# Side-chain replacements in a nanobody designed against phage FluMu protein gp41

The target was phage FluMu protein gp41 from Burkholderiales, or possibly one domain of it: MPNFVGKFKKGMKIGKEVHMDYELREMTTEDMLEAEVEAPLSTPMNYKAAVAARQLVRVGSYEGPFTTGMVRKLHPVDFNELTMVGLDEVAKLGEDSSPSVETD

The starting binder was a nanobody (VHH): ELQLVESGGGLVQAGGSLTVSCAASGDTSNIVVMGWSRQAPGKERELVAEIDEDGDARYADTVKGRFTISRDNAKNTLYLQMNSLKPEDTAMYYCAAYTFVNSKFDKHWGQGTQVTVSG

Predicted starting complex, target first:
């Protein structure tokens, strides 16, 4: 099953460097359950951050580990996109928006 | 050069507590995450806990609620407080540091410290 490869708009800081390219693996039930233990369900944005941190495979050439704190520090535009990609719905929606369709 | 030296291992009875330490020296300024892994005889090395430079930590299911990872940034020292120890926790405990600078990712290991839980 192929991972999603994407690009941040503002990037993630890893150490002293900011990187734009990222790769996410498919969300698992274990990711969801572990994230619930870490972040209360009453804070759904914190929960989404915890799930996304578990799905990240790499940012630039950094291959992990990723913490929830790293995701929480993203610019809001990147945070929203990253957490939406993790739900499969963003990848499906992006497919439907493909520019391969004629626009006349 | 980054160097990692573990200490604090030893023999402890089941139900007991032990703290292991990892002193980092050399080029420590590019460390992004530090952590502990362990390897029991005849088994694969497994992740125990990880902590980033801001103190956000993650734990393996087998140690949640019993182990606490912490980091003293002033001393460049990583700790693992182990409580409610079980014979299954017997292993060589390795410190790891993950560095990232100039787009170069590297993983560094210490030599390990033995923890033996009797009982």
């Amino acid at each position: 099953m192929p991972n999603f490869v994407g690009k941040f708009k503002k990037g993630m800081k890893i150490g002293k460097e900011v990187h734009m390219d990222y790769e996410l693996r498919e969300m698992t039930t274990e990711d969801m359950l572990e994230a619930e233990v870490e972040a209360p369900l009453s804070t759904p944005m914190n929960y989404k951050a915890a799930v996304a941190a578990r799905q990240l495979v790499r940012v630039g050439s950094y291959e992990g580990p990723f913490t929830t704190g790293m995701v929480r520090k993203l610019h809001p535009v990147d945070f929203n996109e990253l957490t939406m990609v993790g739900l499969d719905e963003v990848a499906k929606l992006g497919e439907d928006s493909s520019p391969s369709v004629e626009t006349d | 050069e980054l160097q990692l030296v573990e200490s604090g291992g030893g023999l402890v009875q089941a139900g007991g507590s032990l703290t292991v330490s990892c002193a980092a020296s050399g080029d420590t300024s590019n460390i992004v995450v530090m952590g502990w892994s362990r390897q029991a005889p005849g088994k694969e090395r497994e992740l125990v806990a990880e902590i980033d430079e801001d103190g956000d930590a993650r734990y393996a299911d087998t140690v949640k609620g019993r182990f606490t990872i912490s980091r003293d940034n002033a001393k460049n020292t990583l700790y693992l407080q182990m409580n409610s120890l079980k014979p299954e926790d017997t292993a060589m405990y390795y410190c790891a540091a993950y560095t990232f600078v100039n787009s170069k990712f590297d993983k560094h290991w210490g030599q390990g410290t033995q923890v033996t839980v009797s009982g």

The site comprised a strand and loop spanning target residues I14 to H19, a loop from S61 to T67, and the helix that follows it. In the starting model, the binder's CDR1 and CDR3 met the first two segments, while CDR2 reached target P65, T67 and the helix. Numbering is sequential along each chain and follows no antibody scheme, and residues belong to the binder unless assigned to the target. All structures and outcomes described here were computed, and none was tested experimentally.

## The surface around target I14, Y62 and P65

The predicted effect of V32N + D52K + V101N was to weaken binding greatly relative to the starting design. In CDR1, V32 had rested against target I14 and Y62, while D52 in CDR2 had hydrogen-bonded to target T67 and V101 in CDR3 had only grazed target E17. The variant could not be placed reliably. A polar amide on a hydrophobic patch and a charge reversal at position 52 were both plausible causes.

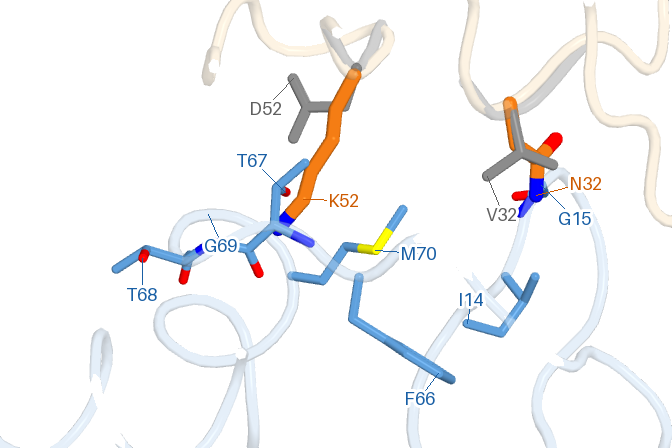
V32N and D52K, overlaid on the earlier design's pose near target I14 and T67, with old side chains in gray, new ones in orange and target residues in blue. Here and below, any dashes link polar atoms that lie close in one sampled model; a bond that most other predictions lack is treated as absent in the text.

With V33L + Y98F + F100R introduced, modelled affinity fell sharply. V33 in CDR1 and Y98 in CDR3 had both lain against target P65, and F100 had sat among target I14, H19, S61 and Y62. No dependable binding mode emerged, although a charged arginine seemed poorly suited to the largely nonpolar surroundings of the phenyl ring.

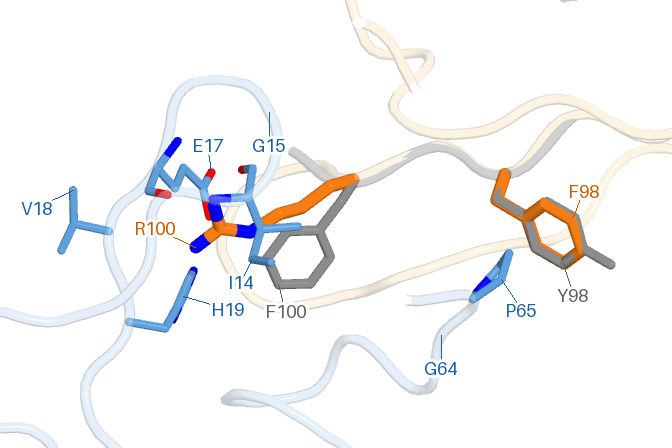
F100R and Y98F, overlaid on the earlier design's pose near target I14, H19 and P65.

For S29Y + Y98L + F100M, expected affinity dropped far below that of the current lead, still the starting design. S29 in CDR1 had merely brushed target K16, whereas the other replacements removed aromatic rings from target P65 and the patch around target I14. The resulting geometry was uncertain, but hydrophobicity alone may not have substituted for ring shape.

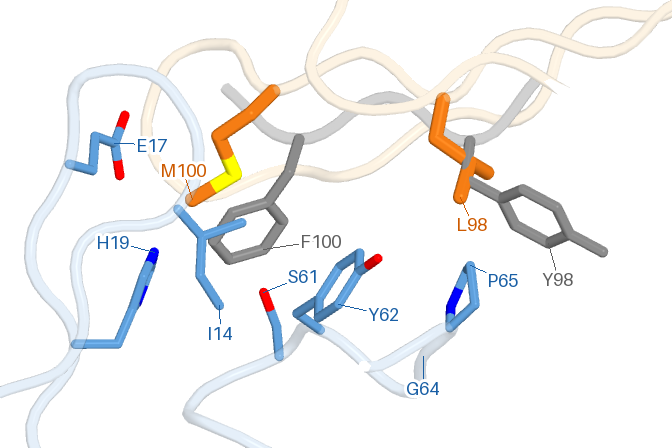
F100M and Y98L, with target I14, H19, Y62 and P65.

When D56R + Y98W + F100S was set against the current lead, its predicted binding was inferior. D56 in CDR2 had formed a salt bridge with target R72, which an arginine could repel. Tryptophan enlarged the ring facing target P65, and serine removed most of the side chain at position 100. Without a trustworthy model of the complex, these explanations remained conjectural.

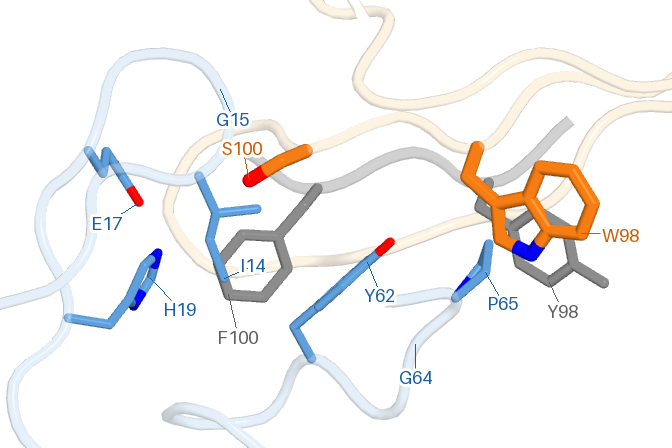
F100S and Y98W, with target I14, H19, Y62 and P65.

Y98G + N102G weakened computed binding severely and left the binder without a well-defined placement. Glycine removed the ring that had covered target P65. N102 had bonded to target E17 through the backbone, which glycine could in principle still do, so lost packing or a more flexible CDR3 offered likelier explanations.

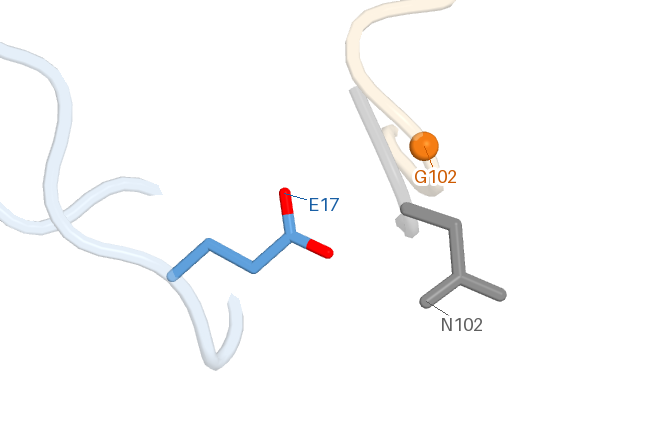
N102G beside target E17.

Once D52E + F100L was introduced, predicted affinity declined steeply. Glutamate kept the charge of D52 but lengthened the side chain that had bonded to target T67, and leucine offered less flat surface to target I14 and Y62. The new contacts could not be established, but the result suggested that at least one position required a particular shape.

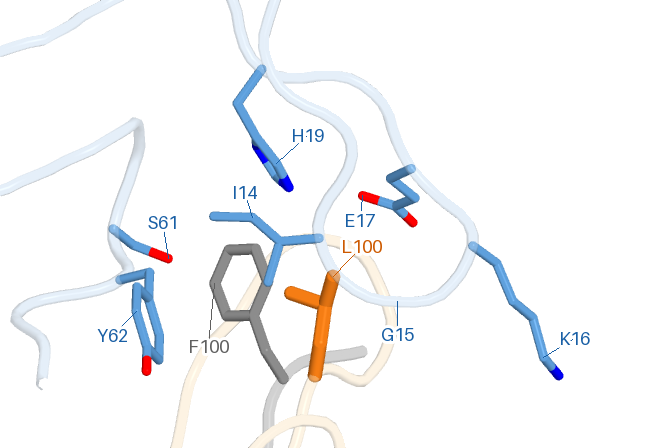
F100L, with target I14, H19, S61 and Y62.

## The target loop and helix from S61 to K73

For D56G + Y98W + K104G, modelled affinity lay far below that of the current lead. The replacements removed the acid paired with target R72, added bulk at target P65 and deleted a CDR3 side chain that had scarcely reached target S61. No reliable complex was obtained, and either crowding or looser loops could have contributed.

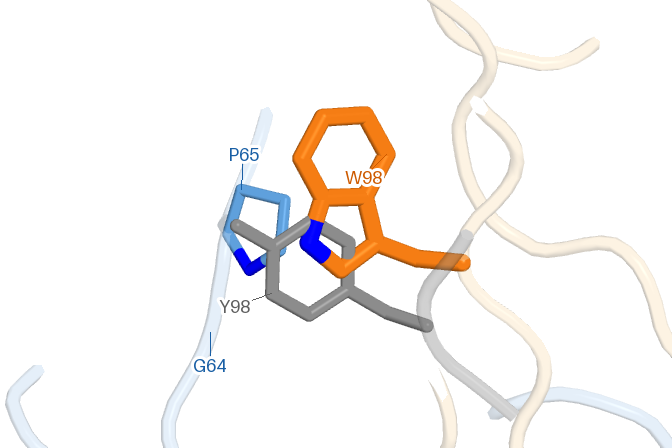
Y98W, with target G64 and P65.

Compared with the current lead, D56S + Y98H showed superior predicted binding. S56 exchanged the salt bridge to target R72 for a hydrogen bond to the backbone of target G69, while H98 kept a ring against target P65. The salt bridge thus appeared dispensable, although neither replacement could be credited alone. Both were carried forward.

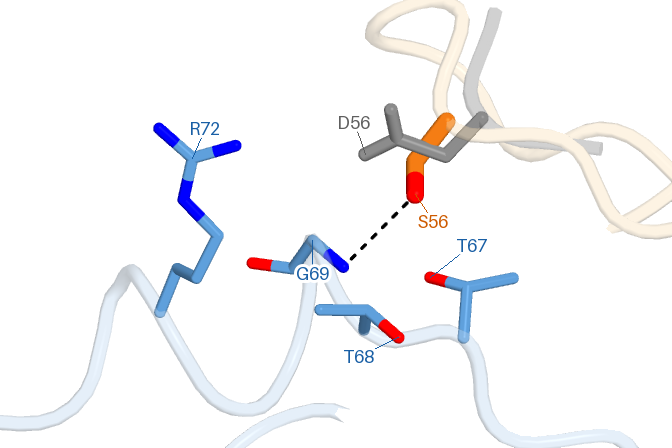
D56S, with target T67, G69 and R72.

The computed effect of S56I + N102D + F105A was to strengthen binding, and this variant became the current lead. I56 packed against target G69, where the absence of a side chain may let a hydrophobic group approach the helix closely. The CDR3 changes looked less favorable. D102 kept its backbone bond but placed a negative charge near target E17, and A105 gave up the packing of F105 on target Y62, E63 and G64. V32 also lost contact with target Y62. Isoleucine was therefore the likeliest source of the gain, though it was not tested alone.

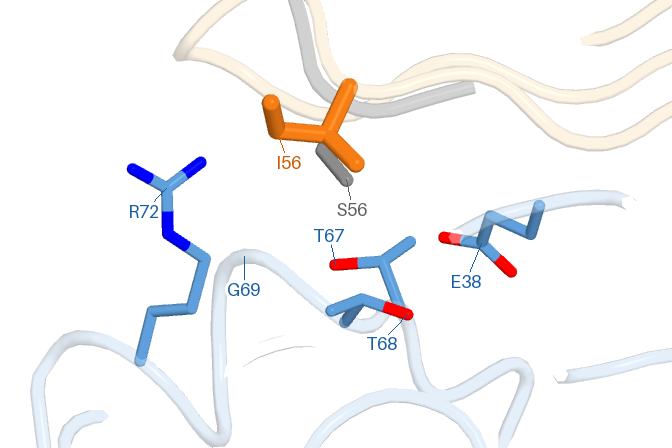
S56I, with target E38, G69 and R72.

With H98Y + D102N + A105Q introduced, expected affinity rose. Tyrosine returned to target P65, and N102 kept the backbone bond to target E17 without the clash of like charges. Q105 lay against target Y62 and hydrogen-bonded to the backbone of target E63 and G64, suggesting that a long side chain with an amide tip suited this loop. V32 regained its contact with target Y62. All three replacements passed into the current lead.

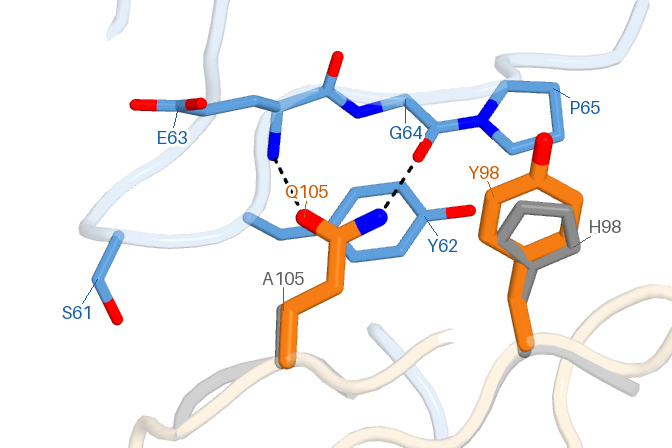
A105Q and H98Y, with the target loop from S61 to P65.

## CDR2 and the region around target T67

For D52N + E53A + D54Y, predicted affinity fell far below that of the current lead. D52 had bonded to target T67, E53 had lightly touched target G15, and D54 had formed a salt bridge with target K73. The variant had no credible placement, possibly because removing these acids cost CDR2 its electrostatic match to the basic side of the helix.

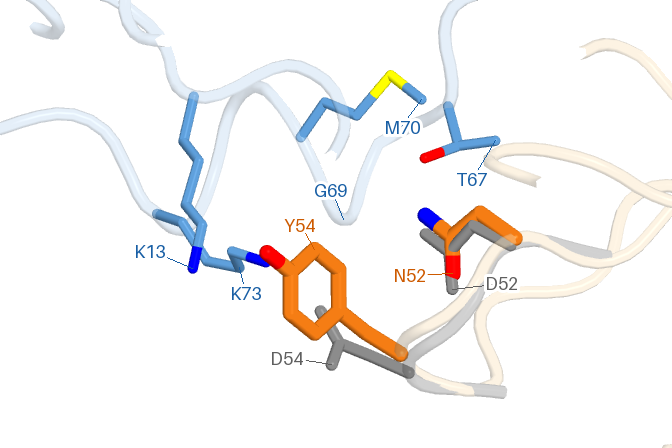
D54Y and D52N, overlaid on the earlier design's pose near target T67 and K73.

Set against the current lead, D52N + A57G + F100Y was inferior in modelled binding. N52 retained the contacts with target T67, and Y100 preserved the ring's packing while adding hydrogen bonds to target H19 and the backbone of target S61. However, G57 lost a marginal contact with target E38, and I56 no longer rested on target G69. Glycine may have loosened CDR2, or the new bonds may not have repaid the cost of burying a hydroxyl.

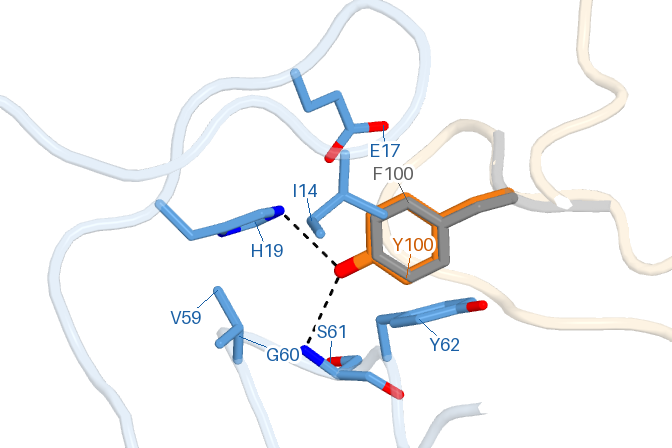
F100Y, with target I14, H19, S61 and Y62.

N30S + I56D + S103K was predicted to weaken binding. D56 recovered the salt bridge to target R72 and both touched and hydrogen-bonded to target G69, while S30 in CDR1 lost only a glancing contact with target K16. K103 kept a backbone bond to target S61 but lost the serine's bonds to target E17, from which F100 and N102 also disengaged. That separation may have outweighed the restored salt bridge.

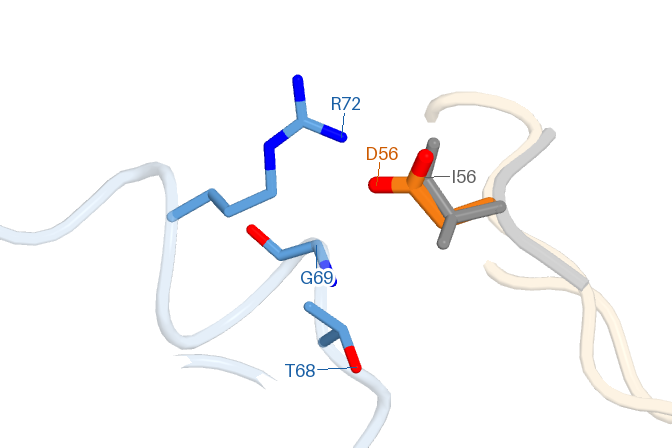
I56D, with target T68, G69 and R72.

After S29D + D52Q + I56V was introduced, computed affinity fell markedly. D29 remained at the fringe of target K16 and Q52 still bonded to target T67, but the shorter V56 hardly reached target G69. Packing was also lost between V32 and target I14, and between framework K64 and target V37. A longer residue at 52 and a shorter one at 56 may together have shifted the binder.

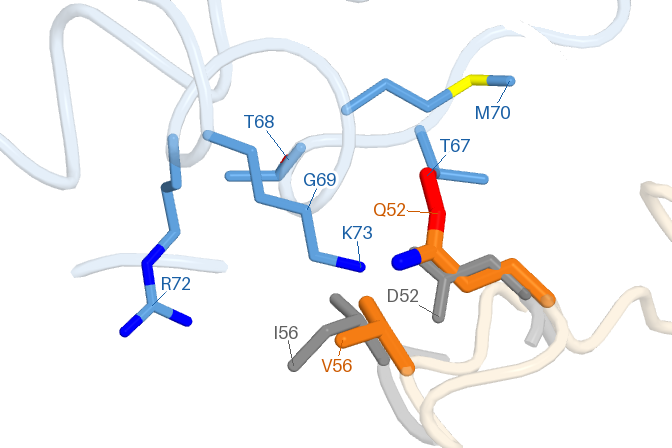
D52Q and I56V, with target T67, G69 and R72.

## CDR3 between the target loop and strand

For Y98L + Q105Y, expected affinity dropped greatly relative to the current lead. Leucine removed the ring at target P65, and tyrosine replaced the amide that had bonded to the backbone of target E63 and G64. The new arrangement could not be determined. Since the starting design had accommodated an aromatic residue at 105, bulk there seemed an incomplete explanation.

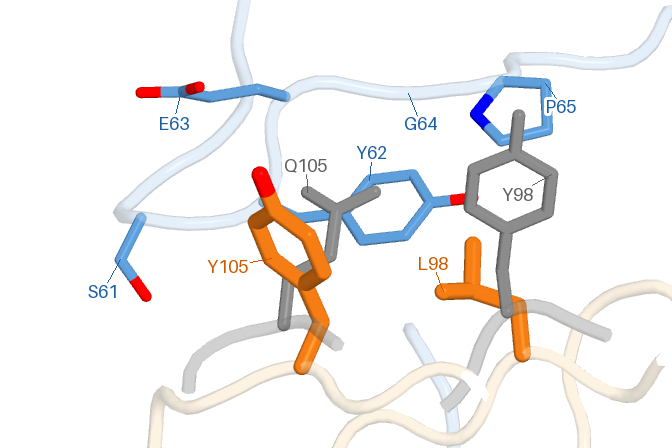
Q105Y and Y98L, with target Y62, E63, G64 and P65.

When N102S + S103T was compared with the current lead, its predicted binding proved inferior. Hydrogen bonds to target E17 and S61 gave way to faint contacts, and F100 lost its packing on target E17. New packing between D54 and target K73 evidently did not compensate. The branched threonine may have disturbed the backbone geometry of this turn, although its effect was not isolated.

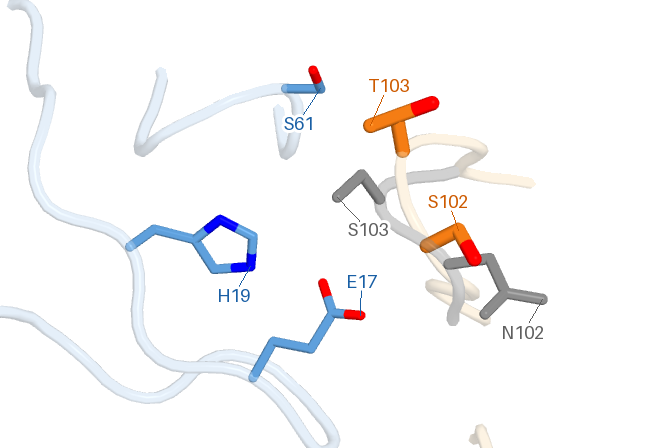
S103T and N102S, with target E17, H19 and S61.

## The interface as a whole

The best design overall was the variant produced by H98Y + D102N + A105Q. It differed from the start only by D56I + F105Q and was predicted to bind far better, with moderate confidence in the modelled interface.

Its sequence was: ELQLVESGGGLVQAGGSLTVSCAASGDTSNIVVMGWSRQAPGKERELVAEIDEDGIARYADTVKGRFTISRDNAKNTLYLQMNSLKPEDTAMYYCAAYTFVNSKQDKHWGQGTQVTVSG

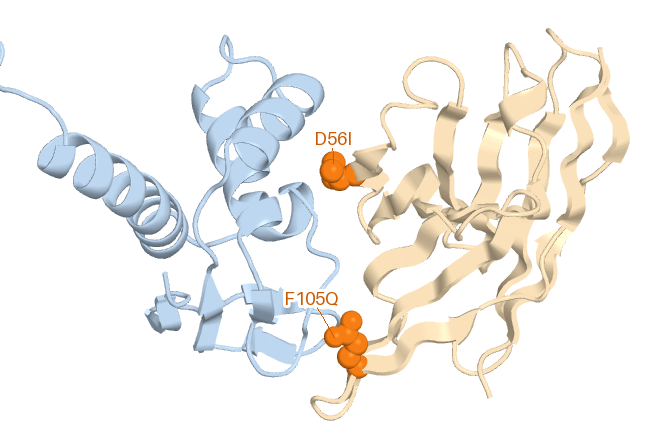
The final complex, with the target in pale blue, the binder in pale orange and the side chains that differ from the start as orange spheres.

The predictions favored a hydrophobic center, with V32 and F100 against target I14 and Y62, and with V33 and a ring at 98, either tyrosine or histidine, against target P65. In CDR2 they favored a short aspartate at 52 for target T67, an acid at 54 for target K73, and isoleucine at 56 on target G69 in preference to a salt bridge with target R72. In CDR3 they favored N102 and S103 for hydrogen bonding to target E17 and S61, and glutamine at 105 for the backbone of target E63 and G64.

Because replacements were always made in groups, the cautions for individual positions remained inferences. Predicted binding was weaker in every variant that replaced D52, F100 or S103, placed leucine or tryptophan at 98, or introduced glycine into CDR2 or CDR3, so the predictions favored avoiding these changes.